Q: The target is a ketosteroid isomerase-like protein from Cytophagales, with this sequence: MKQNLLLSFSVLLICFSSALAQKKTTAQQEVEKMVVLFFDALTEADMPKLRQTCTDDFLLLEDGEVWNLDTLQAKLAGGRPADFKRVNSFDFFRTDVRGDVAWLAYENTAVITRGQRERTIRWLESAVLEKTKRGWRLRVLHSTVIRDKP

The starting minibinder is: MELTSSEAMAAFEELLDRVEENSGDPEAMERAYEEAKELWRNRLPLPESPEDPNADLGLIILYAAIDLWVFGDIDPAFIDEARARIARLRARL

The predicted pose of the binder on its target:
Amino acid sequence: MKQNLLLSFSVLLICFSSALAQKKTTAQQEVEKMVVLFFDALTEADMPKLRQTCTDDFLLLEDGEVWNLDTLQAKLAGGRPADFKRVNSFDFFRTDVRGDVAWLAYENTAVITRGQRERTIRWLESAVLEKTKRGWRLRVLHSTVIRDKP
Amino acid sequence: MELTSSEAMAAFEELLDRVEENSGDPEAMERAYEEAKELWRNRLPLPESPEDPNADLGLIILYAAIDLWVFGDIDPAFIDEARARIARLRARL
């Protein structure tokens, strides 16, 4: 089968996959690291650390809701149970940096543990980051759960 | 419309009772999840400080909702712990 047109369409997809597999620039690595740090801080309910990953005007969009950092802080004020664990891993299939703006698309996989119980949850997410005087910071995060069948 | 802390505690206790009574019923667990989520997101007053009873109450409601969403039920041991925590919170009001 000649794949020259399919290779051209597949080459666009392969080029995006190859770009994700290519050596990333320092800026690309930094913006991806901010996403990882955001979820680490969220897991620990560590609001000072969470704020350090975000712009002051950060918005979280999830499940039809829009939250700012003050609302998130208030809702996490109780901390977390000692038996709760979450380990996130990320498949960044798009990391675009243009000047002082970056935008990412990725799959976020979490292994969630409560005591002896363990489950894997997945999301498709997008993020917008802005380069501030203090470095790259998350400005918008949009998350949609990937529903697995019952 | 926000509930008082006392009303939120009562609503959450009723939710825990329904979860316990309807163990193994996926539709009942989904309804409990939606109720816990609504309670945590919109009905519980935001705590003014970490010492506010609503901070602790928010924590137990949140993790009940997470358990319902992630595991499809709430561990009976956590139901017992949540009830004990609510009793302690009431003593502080």
């Amino acid at each position: 089968m000649k794949q020259n047109l399919l290779l051209s369409f597949s080459v666009l997809l392969i080029c995006f996959s190859s770009a994700l597999a290519q050596k990333k620039t320092t800026a690309q690595q930094e913006v991806e690291k901010m996403v990882v740090l955001f979820f680490d801080a969220l897991t620990e309910a560590d609001m000072p650390k969470l704020r350090q990953t975000c712009t002051d005007d950060f918005l979280l969009l999830e499940d039809g809701e829009v939250w700012n950092l003050d609302t998130l802080q208030a809702k996490l004020a109780g901390g977390r149970p000692a038996d709760f664990k979450r380990v996130n891993s990320f498949d960044f299939f798009r990391t675009d940096v243009r000047g002082d703006v970056a935008w990412l698309a990725y799959e976020n996989t979490a292994v969630i543990t409560r005591g002896q119980r363990e489950r894997t949850i997945r999301w498709l997410e997008s993020a917008v980051l802005e380069k501030t005087k203090r470095g790259w910071r998350l400005r918008v995060l949009h998350s949609t759960v990937i529903r697995d069948k019952p | 419309m926000e509930l008082t802390s006392s009303e939120a505690m009562a609503a959450f206790e009723e939710l825990l009772d329904r979860v316990e009574e309807n163990s193994g019923d996926p539709e009942a667990m989904e309804r409990a999840y939606e109720e816990a989520k609504e309670l945590w997101r919109n009905r519980l007053p935001l705590p003014e400080s970490p010492e506010d009873p609503n901070a602790d109450l928010g924590l137990i409601i949140l993790y009940a909702a997470i358990d319902l969403w992630v595991f499809g039920d709430i561990d009976p041991a956590f139901i017992d712990e949540a009830r004990a925590r609510i009793a302690r919170l009431r003593a502080r009001l």

All structures and outcomes here are computed predictions, and none has been confirmed by experiment.

What does L46F, in a binder loop, do?

A: The modelled interaction gets weaker, so the starting sequence remains the working design. Leucine rests against the target's helical residues A74 and K75, while phenylalanine keeps only A74. Farther off, binder L59 loses target R80, and binder V70 loses its backbone hydrogen bond to target R119. The larger ring may seat the binder slightly differently.

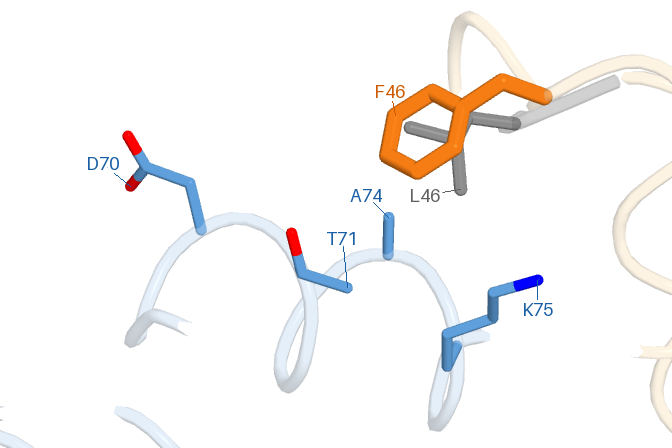
L46F is shown near target A74 and K75, with the old side chain gray, the new one orange and target residues blue. Only one of the repeated predictions is pictured each time, with dashes for its possible hydrogen bonds; the text goes by what most predictions agree on, which may be fewer bonds.

Q: What about V70P, in the binder's third helix?

A: It scores far below the working design. Valine fits against the target's strand residues I112, R119 and I121 and makes a backbone hydrogen bond to R119. With proline, the binder cannot be placed reliably. Proline lacks an amide hydrogen and constrains the backbone, so it probably distorts this end of the helix.

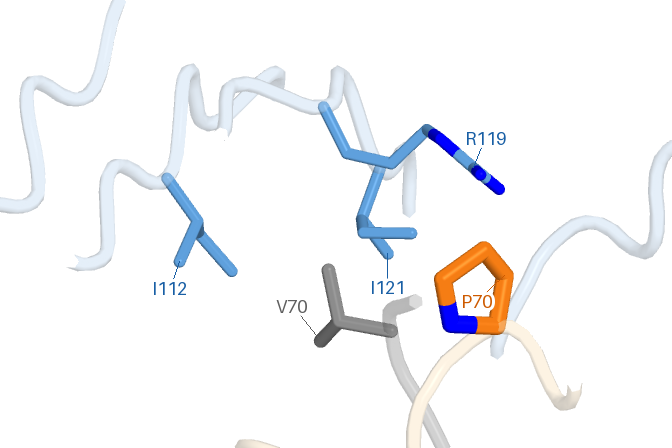
V70P is laid onto the earlier pose beside target I112, R119 and I121.

Q: And F71L, one residue along?

A: The modelled interaction becomes much weaker. The binder's phenylalanine lies against target R114, R117, E118 and R119, whereas the leucine design has no dependable bound arrangement. A flat aromatic ring can pair well with arginine side chains, which may be why another hydrophobic residue is not enough.

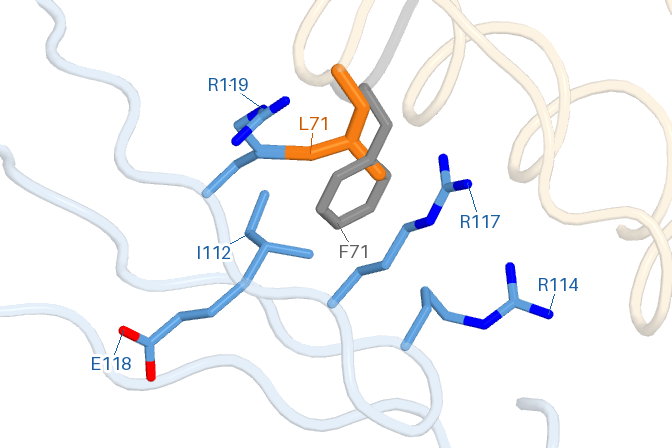
F71L appears among target R114, R117, E118 and R119.

Q: How does R41Q in the second helix fare together with F71M?

A: That design also lands far below the working design. Binder R41 normally touches target E65 and forms a salt bridge with D63. Glutamine removes that charge while methionine removes the ring at 71, and the resulting pose is too uncertain to read. Either edit, or both, could be responsible.

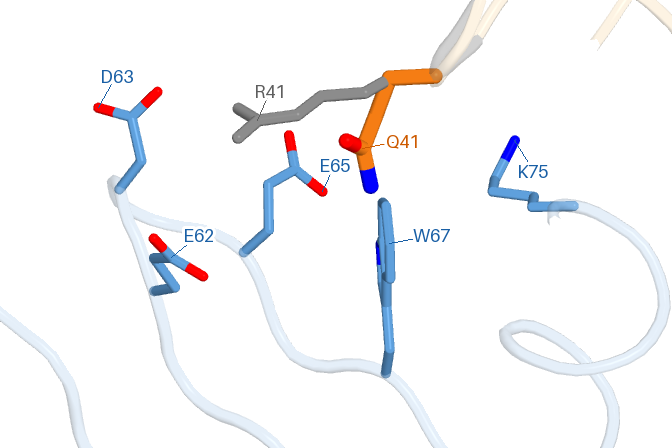
R41Q is overlaid on the earlier pose near target D63, E65, W67 and K75.

Q: Back in the loop, what happens with L46A?

A: It weakens the modelled interaction. Alanine only grazes target A74 and no longer reaches K75, and binder L59 loses touch with target G79. Since both a larger and a smaller side chain do worse, leucine seems well sized for this patch of helix.

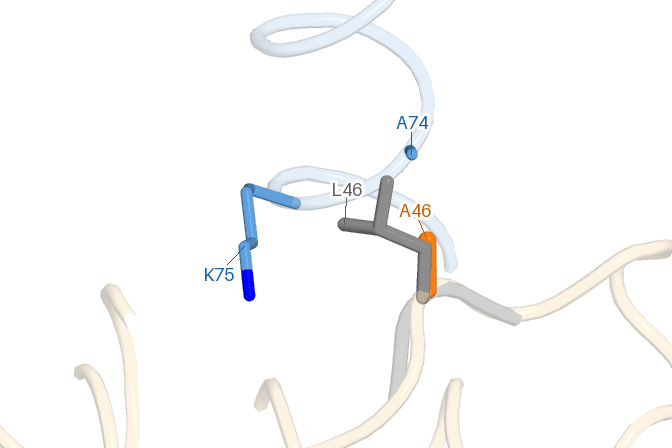
L46A is drawn beside target A74 and K75.

Q: What does N42H do in the second helix?

A: The modelled interaction gets stronger, and N42H joins the working design. Asparagine only brushes target E65 and K75, but histidine makes a hydrogen bond to E65. Its ring probably puts a donor within better reach of the carboxylate.

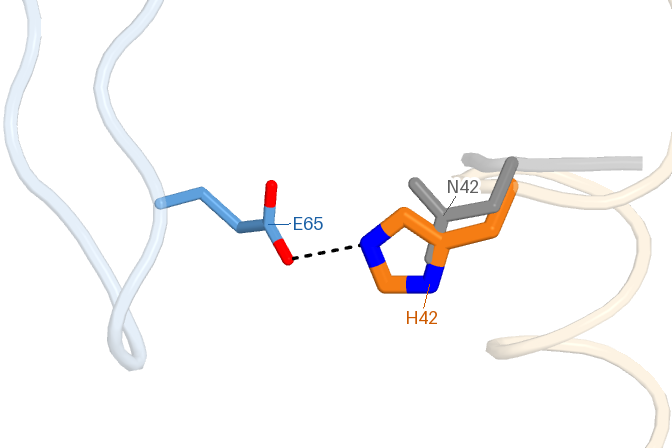
N42H is shown next to target E65.

Q: And E14A, in the first helix?

A: It scores about level with the working design and is not kept. Neither glutamate nor alanine has a lasting contact with the target here, which fits the lack of effect. Binder L59 loses its contact with target G79, at no evident cost.

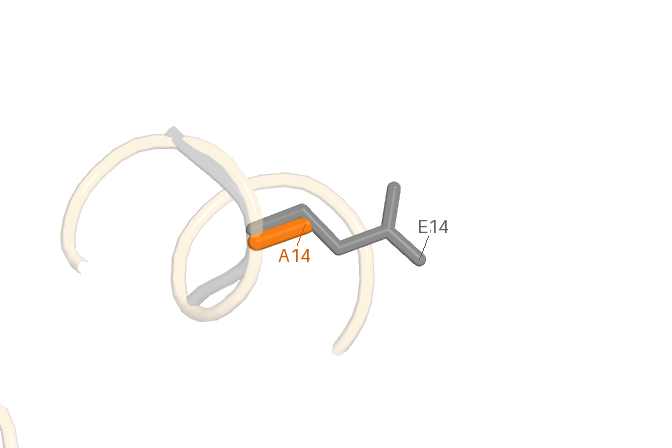
E14A is shown with no target residue close enough to draw.

Q: What comes of pairing R41Y with W69F in the third helix?

A: The pair scores above the working design, so both edits are carried forward with N42H. At binder position 41, tyrosine replaces the salt bridge to target D63 with a hydrogen bond, keeps the E65 contact and the backbone hydrogen bond to K75, and adds packing against W67. At binder position 69, phenylalanine still covers target I121 and V145 but trades W123 for R147. The gain could come from either ring or from both.

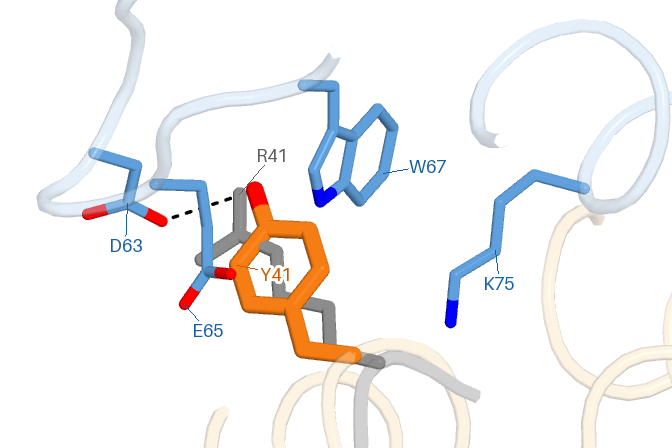
R41Y appears with target D63, E65, W67 and K75.

Q: What if F69W restores that tryptophan and F71W adds another?

A: The modelled interaction weakens sharply. Binder W69 regains target W123 in place of R147, while binder W71 keeps the target's R114, R117 and R119 but loses E118. Binder D67 also stops packing against target R114, and binder V70 leaves target I112. The bulkier rings may crowd this end of the helix, though their effects cannot be separated.

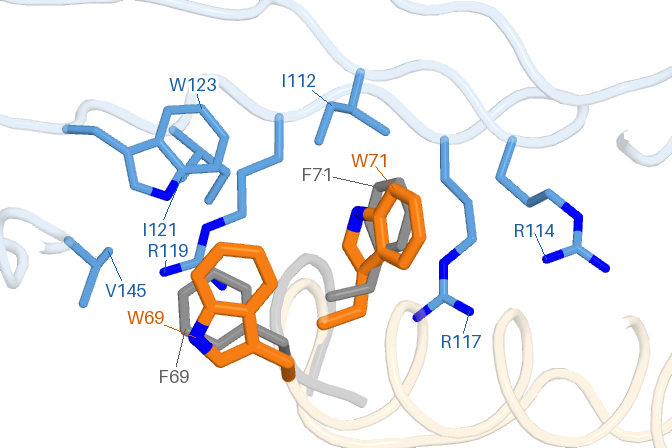
F69W and F71W are shown with target R114, R117, R119, I121, W123 and V145.

Q: How does K37A, in the second helix, compare?

A: It falls below the working design. Lysine forms a salt bridge with target D63, and alanine has no stable partner. Binder Y41 switches its hydrogen bond from target D63 to E62, and binder V70 loses target I112. The lysine's charge probably helps align this helix with the acidic patch.

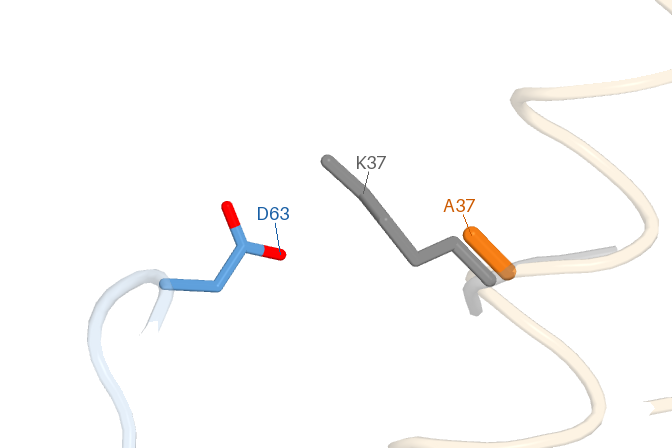
K37A is drawn beside target D63.

Q: And F69K?

A: The modelled interaction is weaker. Phenylalanine sits against target I121, V145 and R147, but lysine settles against none of them. A flexible, positive side chain is likely a poor match for a hydrophobic surface bordered by arginine.

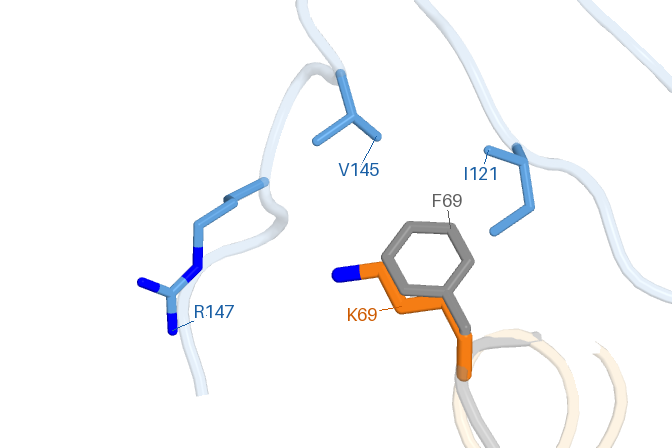
F69K appears near target I121, V145 and R147.

Q: What about P47A in the loop together with Y63N in the third helix?

A: Together they score far below the working design. Proline rests on target A74, while alanine only skims A74 and A77. Tyrosine spans target R80, P81 and F84, while asparagine keeps just P81. Binder L59 and I66 pick up target P81 and F84 respectively, but binder Y41 loses its hydrogen bond to target D63. Both edits reduce packing, so neither can take the blame alone.

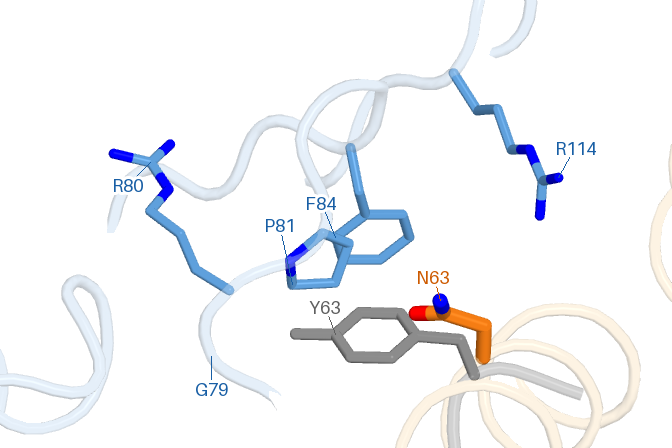
Y63N is shown with target R80, P81 and F84.

Q: What does D67K do in the third helix?

A: It makes the modelled interaction much weaker. Aspartate lies against target R114 and forms a salt bridge with it, whereas lysine yields no trustworthy pose. Repulsion between the new positive charge and the nearby target arginines is a plausible cause.

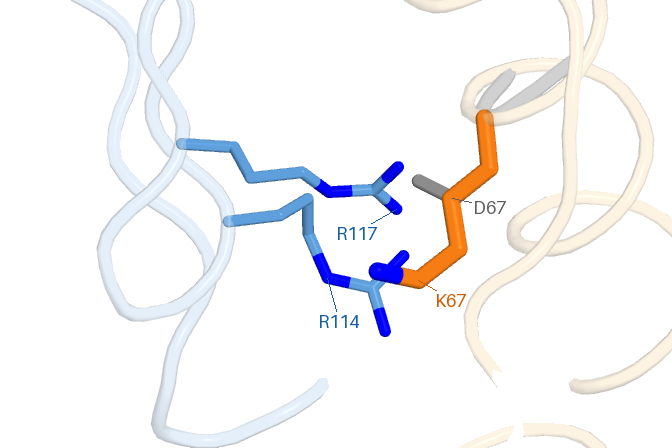
D67K is laid onto the earlier pose near target R114 and R117.

Q: How does Y41H turn out?

A: The modelled interaction is essentially unchanged, and tyrosine stays. Histidine still touches target D63, E65 and W67 and keeps the backbone hydrogen bond to K75, but lacks the hydrogen bond to D63. That suggests this bond is dispensable when a ring fills the site.

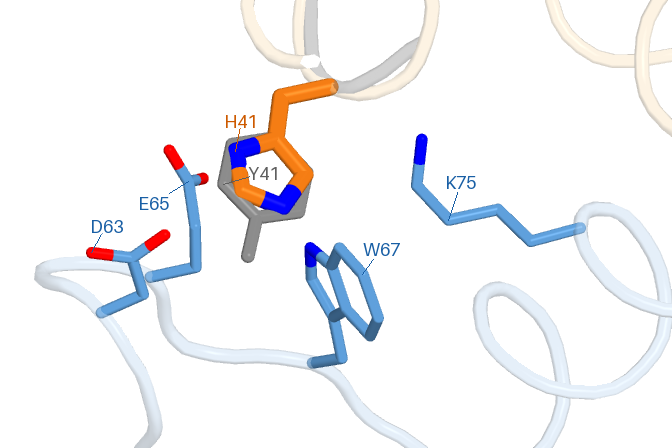
Y41H appears among target D63, E65, W67 and K75.

Q: What happens with F71I?

A: The design scores below the working design. Of the target residues around the old ring, isoleucine keeps only R117, and the binder shifts. Binder K37 loses its salt bridge to target D63. Binder Y41 gives up its hydrogen bond to target D63 and its E65 contact to engage E62, and binder H42 gains a hydrogen bond to the target's D63 backbone. The ring at 71 thus appears to help position the whole binder.

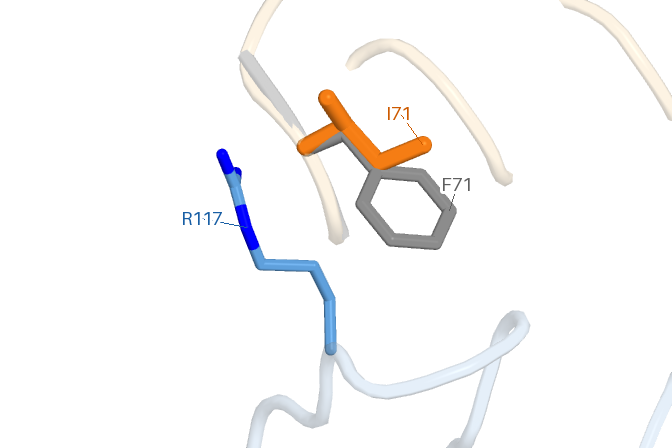
F71I is shown beside target R117, with the old binder laid onto the new pose.

Q: And H42R?

A: It scores about the same, so histidine is retained. Arginine forms a salt bridge with target E65 where histidine touches it and makes a hydrogen bond. Either way of engaging that carboxylate seems to serve.

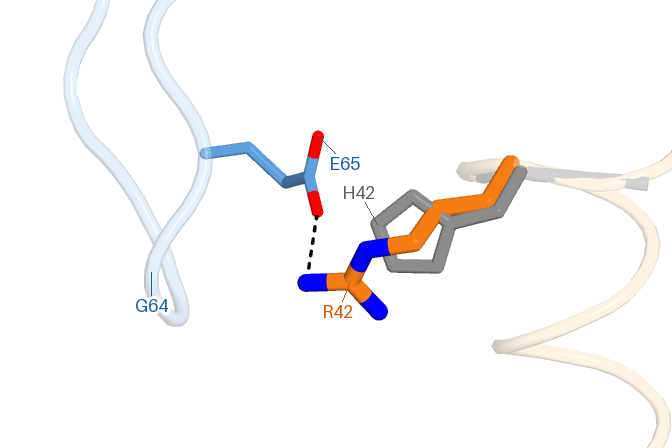
H42R is drawn near target G64 and E65.

Q: What does F71E do?

A: The modelled interaction gets weaker. Despite the target's nearby arginines, glutamate forms no salt bridge and touches only R119. Binder Y41 again moves its hydrogen bond from target D63 to E62, binder H42 bonds to the target's D63 backbone, and binder L59 loses target G78 and R80. Opposite charge apparently cannot replace the ring's broad face. The contacts do not explain why glutamate and isoleucine cost less than leucine.

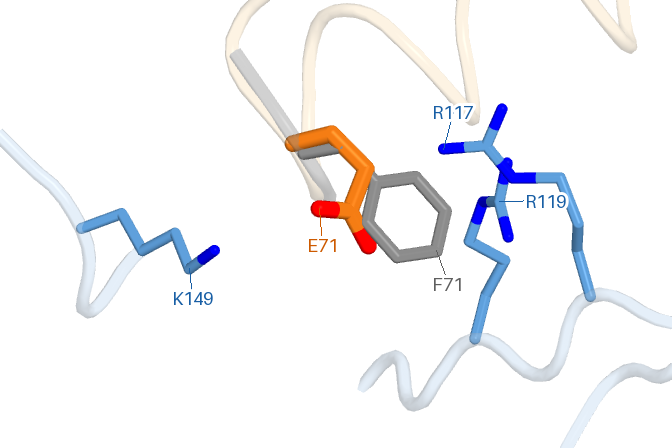
F71E appears with target R117, R119 and K149, with the old binder laid onto the new pose.

Q: How does L59S, in the third helix, fare?

A: It strengthens the modelled interaction and enters the working design. Leucine lies along the target's G78, G79 and R80 loop. Serine keeps G78, gives up R80 and makes a hydrogen bond to the backbone of G79. Glycines leave their backbone accessible, so a small hydroxyl group may suit this loop better than a hydrophobic branch.

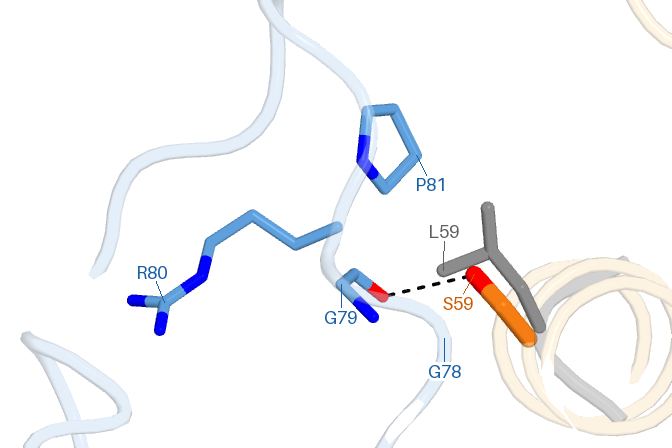
L59S is shown beside target G78, G79, R80 and P81.

Q: Which design comes out best overall?

A: The one carrying R41Y, N42H, L59S and W69F. It scores far above the starting design, and its interface is predicted with confidence. Its sequence is: MELTSSEAMAAFEELLDRVEENSGDPEAMERAYEEAKELWYHRLPLPESPEDPNADLGSIILYAAIDLFVFGDIDPAFIDEARARIARLRARL

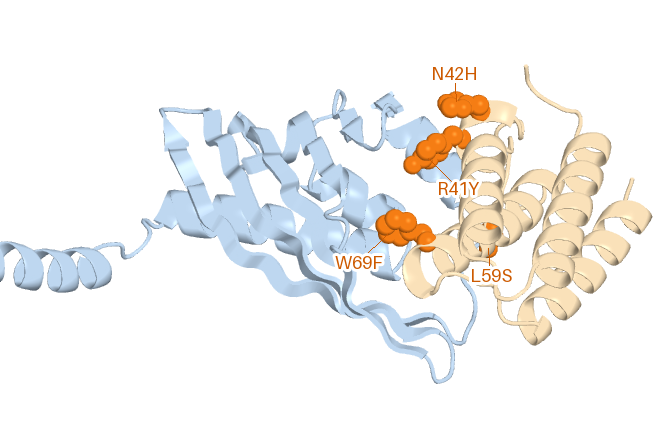
The final complex has the target in pale blue and the binder in pale orange, with side chains that differ from the start as orange spheres.

Q: So what does this target want from a binder?

A: Along the target's arginine-rich strands, the predictions favor phenylalanine at binder position 71, an acidic residue at 67 facing target R114, and valine at 70 with its backbone hydrogen bond intact. Position 69 does well with a hydrophobic ring over target I121 and V145.

At the target's acidic D63 and E65, they favor lysine at binder position 37 and histidine or arginine at 42. Tyrosine and histidine serve about equally at 41, although tyrosine's gain over arginine is seen only alongside W69F.

Along the target's helix and the loop after it, they favor leucine at binder position 46 and a small hydrogen-bonding serine at 59. Binder P47 and Y63 look worth keeping, with the caveat that they are changed only together. Binder W40, A55 and D73 also touch the target, but no edit tests them.

The predictions disfavor proline at 70, lysine at 67 or 69, alanine at 37, and either phenylalanine or alanine at 46. Every design that replaces binder F71 scores below the one it comes from.